# A nanobody against a DUF4440 protein, side chain by side chain

The surface this nanobody covered lay on a DUF4440 domain-containing protein from Actinomycetes. Strands supplied a tryptophan, several aliphatic side chains and a polar patch rich in serine and threonine. Helices added methionine, tyrosine and a few charges, and one loop presented a histidine next to a phenylalanine. The structures and binding effects described here, however plausible, were computed and not measured.

The target sequence: MSDIEVTLVELEQRMLDADAAFDERFFEEYCADDFVAMGHFGIVSRQQVLDMYVKGSGNPDRRNRAHDVVVKPIGDAGAVVAYKLTSTSGDETSSWHASTVYRRTSEGWRVVLLHQTPM

The starting nanobody: QVQLVETGGGLVQPGGSLRLSCTASGFTFSDYSMNWVRQAPGKGLEWLSLIAAGTGAASYADSVKGRFTISRDNAKNTLYLQMNSLQPDDTAVYFCARAARSSTILSLLSADHWGQGTQVTVSS

Backbone model:
Amino acid sequence: MSDIEVTLVELEQRMLDADAAFDERFFEEYCADDFVAMGHFGIVSRQQVLDMYVKGSGNPDRRNRAHDVVVKPIGDAGAVVAYKLTSTSGDETSSWHASTVYRRTSEGWRVVLLHQTPM
Amino acid sequence: QVQLVETGGGLVQPGGSLRLSCTASGFTFSDYSMNWVRQAPGKGLEWLSLIAAGTGAASYADSVKGRFTISRDNAKNTLYLQMNSLQPDDTAVYFCARAARSSTILSLLSADHWGQGTQVTVSS
């Protein structure tokens, strides 16, 4: 894998772990100012995603796993990471197709778009 | 089987208020974050509000912040939406939607179950 691919696969896994742990710090640091998330209910803003992380919510045994990961660089300053996501909590499992668009800045890579759709 | 039943819709004048209810059955209601979502005529789905399992903390879309209040009563398995200062643009079918427990991001972006909806019409 190229250096960009290794970096972004690791960053995606960190995002998935932060989501599972309800840890908003990843999203505060790595979501760009113009970040949006997109899914069945439409498009939501950076602040709406941050507000979603509420301490003490959910099941502490949440796990997110990425499968069949594809990284598509767009020059040296952009990339898409696409994959199948499985998310488990207790006995529940859900599956999704997911993509994340990254932009390179002087401070490193930042997330600009997250898209998830249920399988 | 999971069921969600919305009630409380109707016709209201601009500036008026309505309270929507959603009665849940077939699952442990207190374990799930819950959403209100609406669909205006000829439009797509619009997320309005989430109330978290556990803490009961709420978040809102900008279009309704300050006018709408989400709440829940876990003892009654009921979700509520208090809607104030209603305007014609609030005319829609309103749906109660259950978030999957397996992802917090997905609570805003999709639901694993939702109800039939209740019509709200804001007109002079």

Residues are numbered sequentially along each chain, not by an antibody scheme. Each mutant was built on the best design so far, the incumbent, and compared with it.

## CDR2 and the end of CDR3

The first mutant combined Gly54→Ala and Thr55→Ala in CDR2, and its computed binding was about unaltered. The binder's Thr55 had rested against target Val54 and Gly56, while its Gly54 had only grazed the latter. Neither alanine kept a steady contact, which suggested that this edge contributed little in the starting pose. The starting design remained the incumbent.

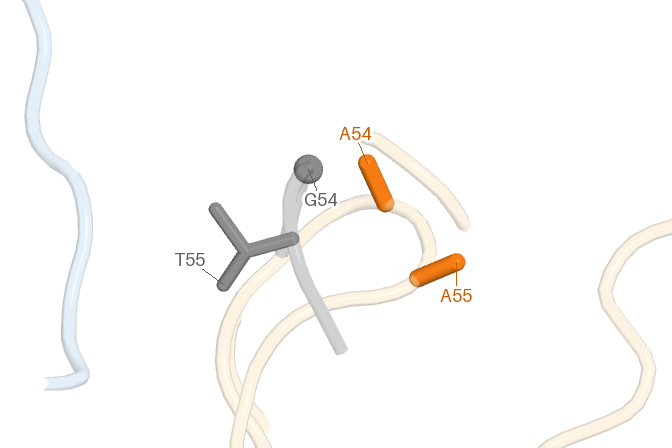
Gly54→Ala and Thr55→Ala, with the old binder laid onto the new pose, old side chains gray and new ones orange; target residues, blue in close-ups, are too distant to appear here. Throughout, dashed lines are the polar contacts of just the one model drawn; the text goes by what most predictions agree on, which may be fewer bonds.

The sequence containing Ser110→Val and Ala111→Val was predicted to bind more loosely. These CDR3 positions kept their respective target partners, Trp96 and Phe41. Val110 also reached target Pro118, and the backbone of Val111 hydrogen-bonded to target His40. However, the binder's framework Leu45 left that histidine and the CDR2 contacts shifted, so the branched side chains may have fitted only by nudging the nanobody aside. Neither was kept.

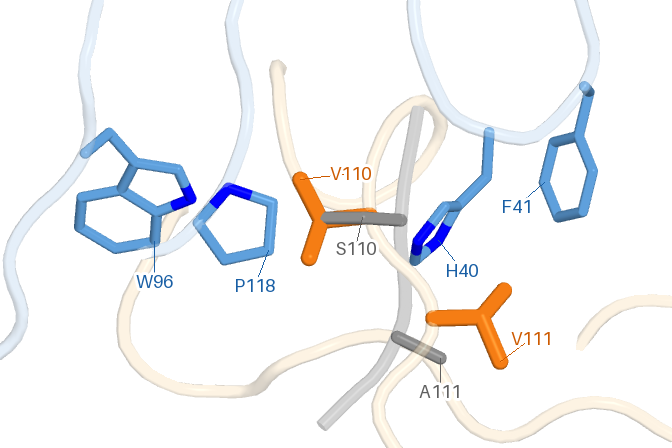
Ser110→Val and Ala111→Val beside target His40, Phe41, Trp96 and Pro118.

In a word, the prediction for Ala52→Lys with Ser110→Leu was worse. In CDR2, Ala52 had brushed target Ser57, and the lysine merely brushed target Phe22 and Met52 instead. Leu110 kept target Trp96 and added Gln116, but binder Leu45 again lost target His40. A charge near greasy residues could have been the cost, as could bulk at position 110, and both substitutions were dropped.

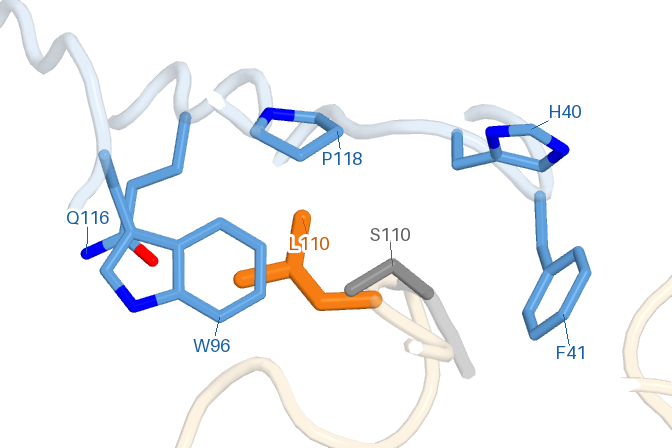
Ser110→Leu among target His40, Phe41, Trp96, Gln116 and Pro118.

## The base and middle of CDR3

As for Ala97→Asp with Arg101→Lys, predicted binding was far weaker. Ala97, at the base of CDR3, had sat just within reach of target Phe41, and Arg101 had leaned on target Glu92. The mutant could not be placed on the target with confidence, leaving no new contacts to read. Since lysine preserves the positive charge, the likelier culprit was a carboxylate close to an aromatic ring, though the pair did not isolate it. The incumbent stood.

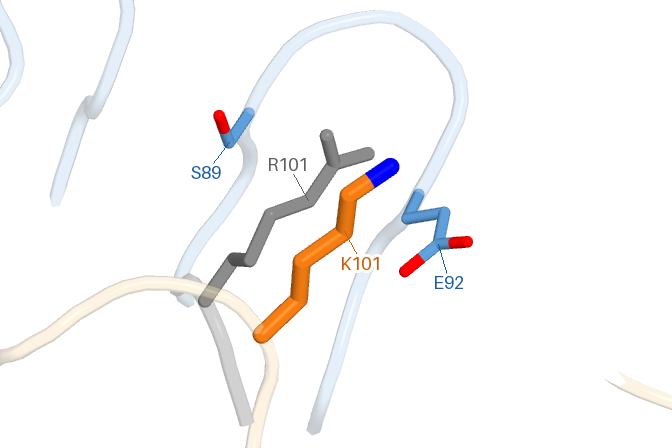
Arg101→Lys with target Ser89 and Glu92.

Compared with the incumbent, Thr104→Gly and Ser107→Gln produced tighter predicted binding. Thr104 had lain against target Met52 and Tyr53, whereas the glycine only skimmed target Asp19, Phe22 and Met52. Ser107 had grazed target Phe41, and the glutamine lightly touched that ring along with target Phe22 and Met52.

These local contacts did not explain the gain, but the wider interface had shifted. The binder's Thr55 and Ala58 formed hydrogen bonds with target Lys55, its Ala57 moved from target Val54 to that lysine, and its Ile105 let go of target Tyr53. Perhaps a more flexible CDR3 let the nanobody settle differently. Both substitutions were carried forward.

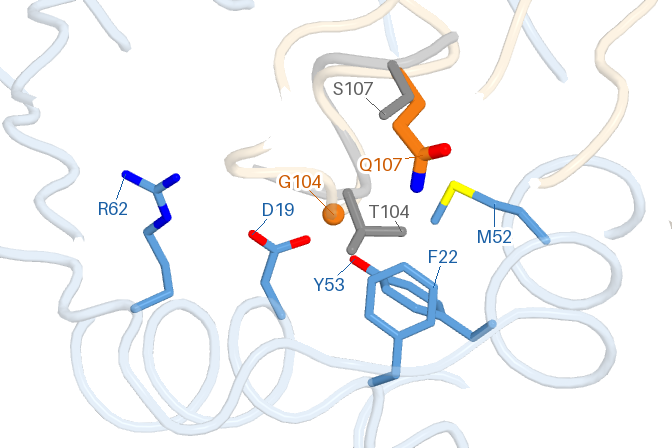
Thr104→Gly and Ser107→Gln near target Asp19, Phe22, Met52, Tyr53 and Arg62.

With Leu109→Phe and Ser110→Ile, affinity was expected to fall sharply. Leu109 had nestled against target Ala37 and Met38 while its backbone hydrogen-bonded to the backbone of target His40 and Phe41. The phenylalanine lay against target Val44 and Val49 instead, without those bonds. Ile110 still touched target Trp96, as the serine had, but binder Leu108 lost the two valines now contacted by Phe109. The larger ring plausibly pulled the loop out of register, although the isoleucine may have shared the blame. The pair was discarded.

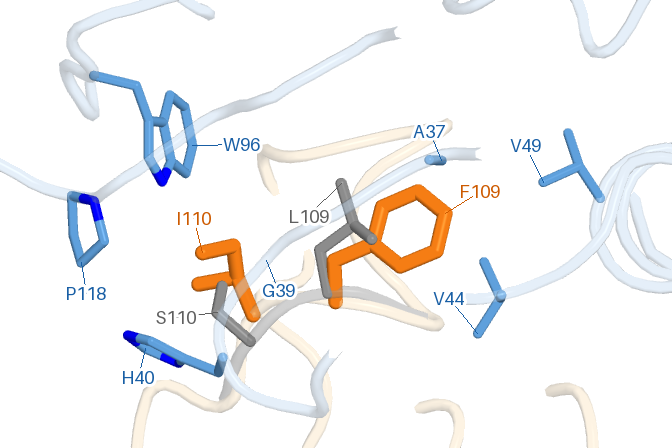
Leu109→Phe and Ser110→Ile with target Ala37, His40, Val44, Val49 and Trp96.

## The target's polar patch and the helix around its Met52

The computation for Ala52→Phe with Ser102→Pro gave tighter binding. Ala52 had no steady partner in the incumbent, but the phenylalanine reached target Met52, Lys55 and Gly56. In CDR3, Ser102 had only skirted target Arg62, Ser87 and Ser94, whereas the proline sat snugly against target Arg62, Ser87, Thr88, Ser89, Glu92 and Thr93.

An aromatic ring suits methionine and the aliphatic stem of lysine, and proline can hold a loop in shape by restricting its backbone. Either could have driven the improvement. This mutant became the incumbent.

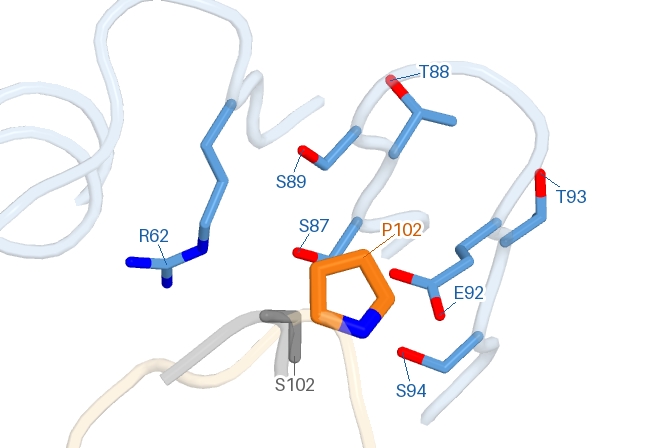
Ser102→Pro with target Arg62, Ser87 to Ser89, and Glu92 to Ser94.

The sequence carrying Leu50→Phe and Gln107→Val was modelled as binding far more loosely. In the new incumbent, Gln107 had lain on target Trp96 and hydrogen-bonded to target Gln116. Valine, shorter and without an amide, found no steady partner. In CDR2, Leu50 had pressed on target Met52, which the phenylalanine hardly reached. The binder's Ser59 also lost its hydrogen bond to target Asp51, and its Pro102 slipped off target Ser87 and Thr88. Both loops seemed to have suffered, and neither substitution was retained.

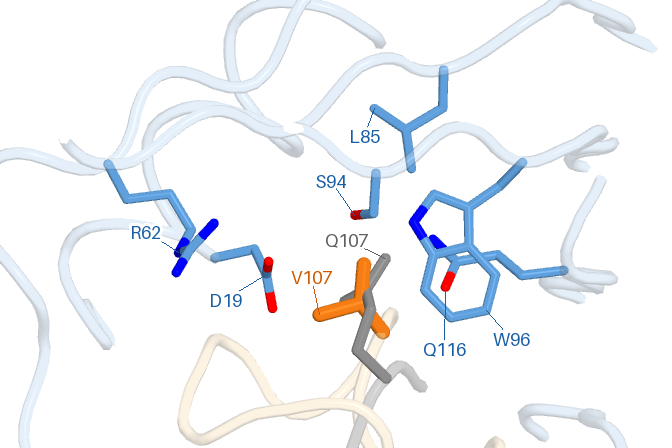
Gln107→Val with target Asp19, Arg62, Leu85, Ser94, Trp96 and Gln116.

The short verdict on Asn35→Phe with Gly104→Asp was much worse predicted binding. Position 35, in CDR1, touched target Phe41 both before and after. Where Gly104 had made only glancing contacts, the aspartate gained a salt bridge to target Arg62 and a hydrogen bond to target Ser87. It also came close to the like charge of target Asp19, and binder Pro102 lost target Ser87, Thr88 and Ser89. Repulsion and crowding may have outweighed the new bonds, though a cost from Phe35 could not be excluded. The incumbent stayed.

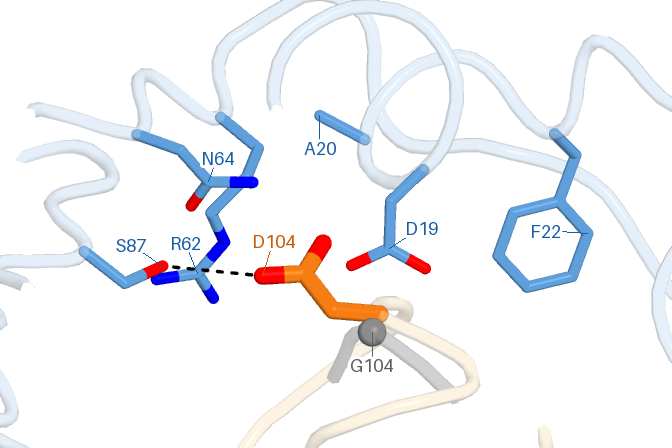
Gly104→Asp among target Asp19, Phe22, Arg62 and Ser87.

Turning to Thr55→Arg with Ala111→Val, the nanobody was predicted to bind far more weakly. Thr55 had hydrogen-bonded to the backbone of target Lys55, and the long arginine held on to nothing steadily. Val111 touched target Phe41, just as alanine had. Elsewhere, the binder's Trp47 and Leu50 came off target Met52, and its Pro102 off target Thr88. The missing hydrogen bond or the extra bulk at position 111 might have unsettled the pose, and the mutant was set aside.

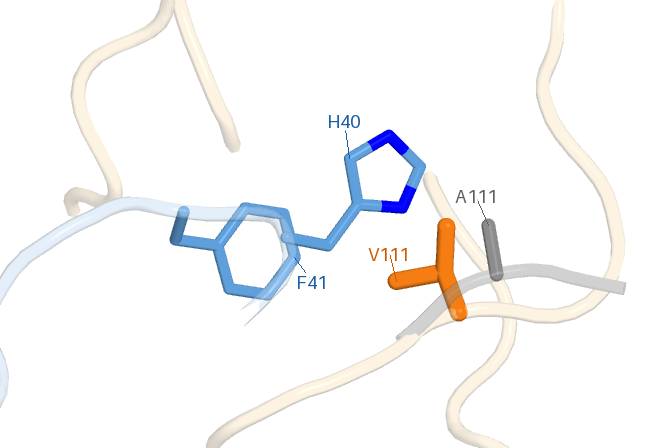
Ala111→Val beside target His40 and Phe41.

Relative to the incumbent, Arg101→His with Gln107→Val gave much looser computed binding. Arg101 had formed a salt bridge with target Glu92, while the histidine, usually uncharged, lay against target Arg62 instead. Val107 gave up the glutamine's contacts with target Trp96 and Gln116 for a faint touch on target Phe41, and binder Pro102 lost part of its seat. Valine at position 107 had now appeared in two large losses, which implicated it without isolating it. Both substitutions were rejected.

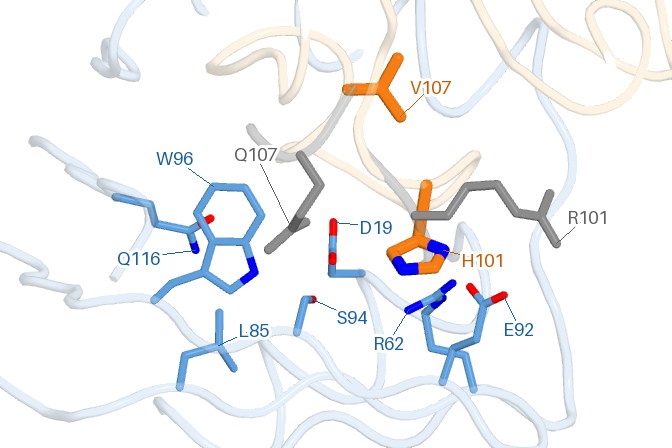
Arg101→His and Gln107→Val with target Arg62, Glu92, Ser94, Trp96 and Gln116.

With Arg101→Lys and Ala111→Gly, affinity was expected to stay roughly put. Lysine preserved the salt bridge to target Glu92, suggesting that either long, positive side chain could serve. Gly111 only grazed target His40 and Phe41, where alanine had rested on the ring. Binder Gln107 gained a hydrogen bond to target Ser87, and binder Leu50 lost target Met52. With no clear advantage, the mutant did not replace the incumbent.

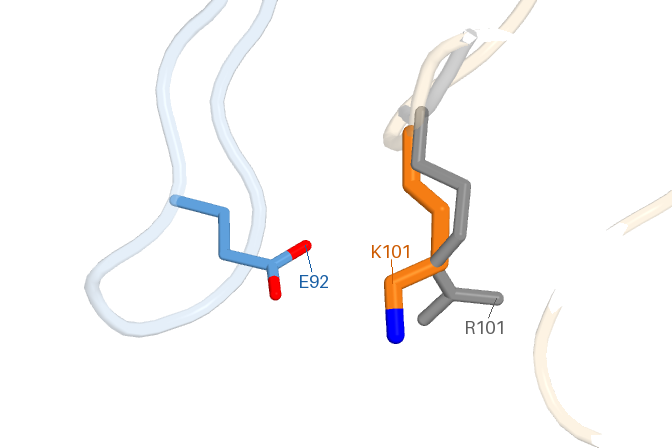
Arg101→Lys next to target Glu92.

## The hydrophobic surface around target Phe41 and Trp96

Computed binding for Ile105→Trp with Leu109→Asp was far weaker. Ile105 had tucked against target Val49, Met52 and Tyr53, with its backbone hydrogen-bonded to target Asp19, and Leu109 had covered target Val44 and Met52. No reliable pose emerged for the mutant, so any explanation rested on chemistry alone. Tryptophan may have been too large for its site, and aspartate would pay heavily to shed water against a greasy surface. Neither went forward.

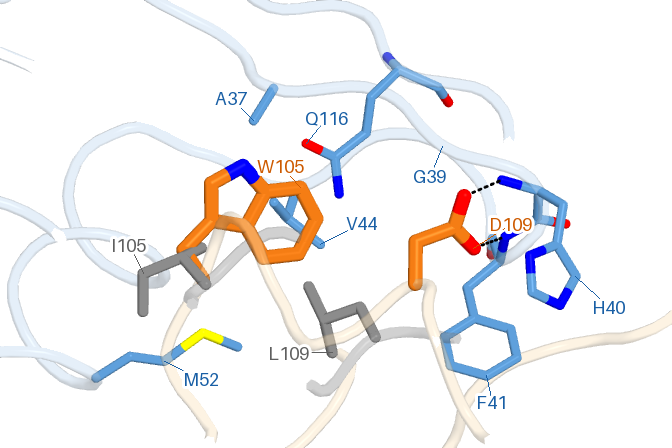
Ile105→Trp and Leu109→Asp with target Ala37, His40, Phe41, Val44 and Met52.

The sequence with Ala100→Pro and Ala111→Gly was predicted to bind more tightly. Pro100 lay on target Trp96 as the alanine had, and Gly111 eased away from target Phe41. The gains came elsewhere: the binder's Tyr60 backbone hydrogen-bonded to target Gln48, its Leu106 met target Met38, and its Gln107 bonded to target Ser87. Meanwhile, its Trp47 and Leu50 left target Met52, and its Ile105 left target Val49.

Because Gly111 had already appeared in a neutral mutant, stiffening of CDR3 by proline was a tempting explanation, although the two may have worked together. Both joined the incumbent.

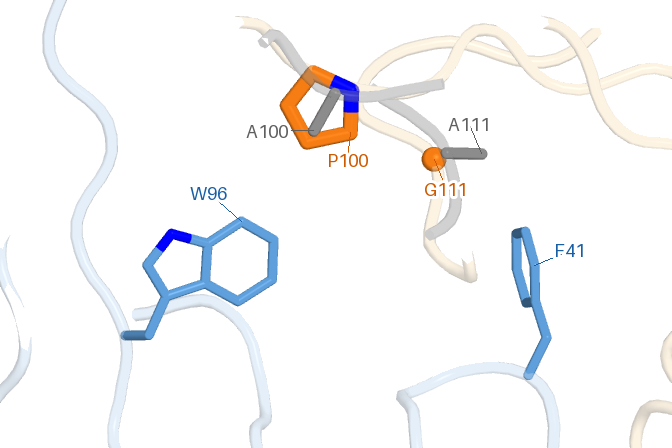
Ala100→Pro and Ala111→Gly with target Phe41 and Trp96.

Summed up in a word, the predicted effect of Arg101→Tyr with Ser110→Trp was worse. Tyr101 still touched target Glu92 and hydrogen-bonded to target Ser89, but the salt bridge was gone. Trp110 kept the serine's target partners, His40 and Trp96, spread over target Gly39, Gln116, Thr117 and Pro118, and bonded to the backbone of that glutamine. Yet binder Leu106 lost target Met38 and His115, and binder Tyr60 lost its bond to target Gln48. The added surface apparently did not repay the lost charge and displaced contacts, so the incumbent held.

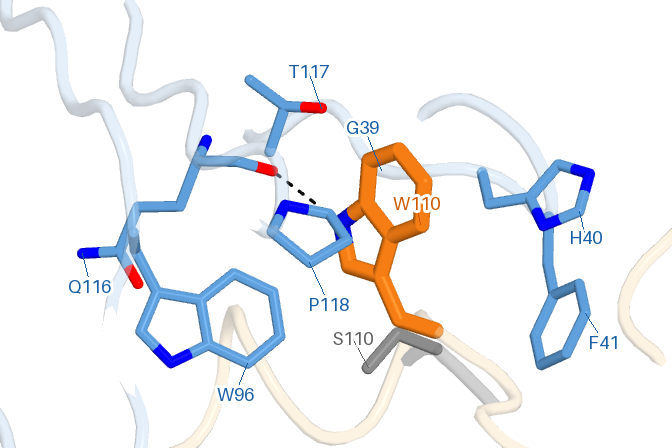
Ser110→Trp among target Gly39 to Phe41, Trp96, and Gln116 to Pro118.

## The whole interface

The best design of the series carried Ala52→Phe, Ala100→Pro, Ser102→Pro, Thr104→Gly, Ser107→Gln and Ala111→Gly. Its predicted binding was far better than that of the starting nanobody, and its interface was modelled with confidence.

Its sequence: QVQLVETGGGLVQPGGSLRLSCTASGFTFSDYSMNWVRQAPGKGLEWLSLIFAGTGAASYADSVKGRFTISRDNAKNTLYLQMNSLQPDDTAVYFCARAPRPSGILQLLSGDHWGQGTQVTVSS

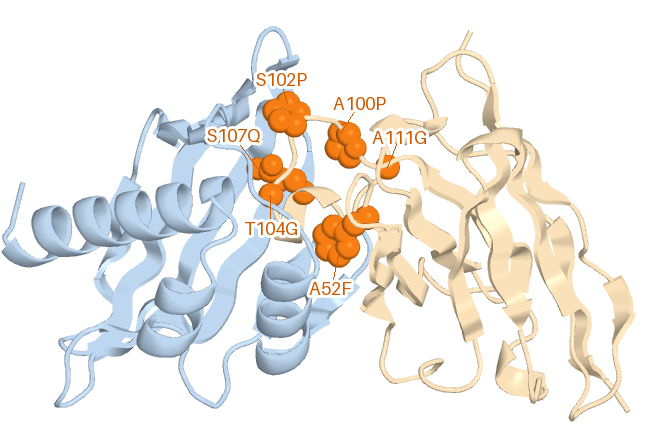
The whole final complex, with the target pale blue, the binder pale orange and the side chains that differ from the start as orange spheres.

The predictions favored a hydrophobic center built on CDR3. The binder's Ile105 met target Phe22, Met52 and Tyr53, and its Leu106 lay across the strands bearing target Met38 and Leu114. Its Leu109 covered target Val44 and Met52 while pairing backbones with target His40 and Phe41. That phenylalanine was enclosed by the binder's Asn35, Val37, Leu45, Trp47, Ala97 and Trp114, so the framework carried part of the interface too.

Around this center, the favored binder had prolines at 100 and 102, facing target Trp96 and the polar patch, and a positive side chain at 101 for target Glu92. It had glutamine at 107 to hydrogen-bond with target Ser87 and Gln116. In CDR2, it offered an aromatic ring at 52 to target Met52, and threonine at 55 to the backbone of target Lys55. Its positions 104, 110 and 111 did best when small, as glycine, serine and glycine.

Because substitutions came in pairs, each preference remained an inference. With that caution, the predictions argued against acidic residues at binder positions 97, 104 and 109, large rings in place of Ile105 or Leu109, valine at 107, and added bulk at 110 or 111, even when the larger side chain made new contacts of its own.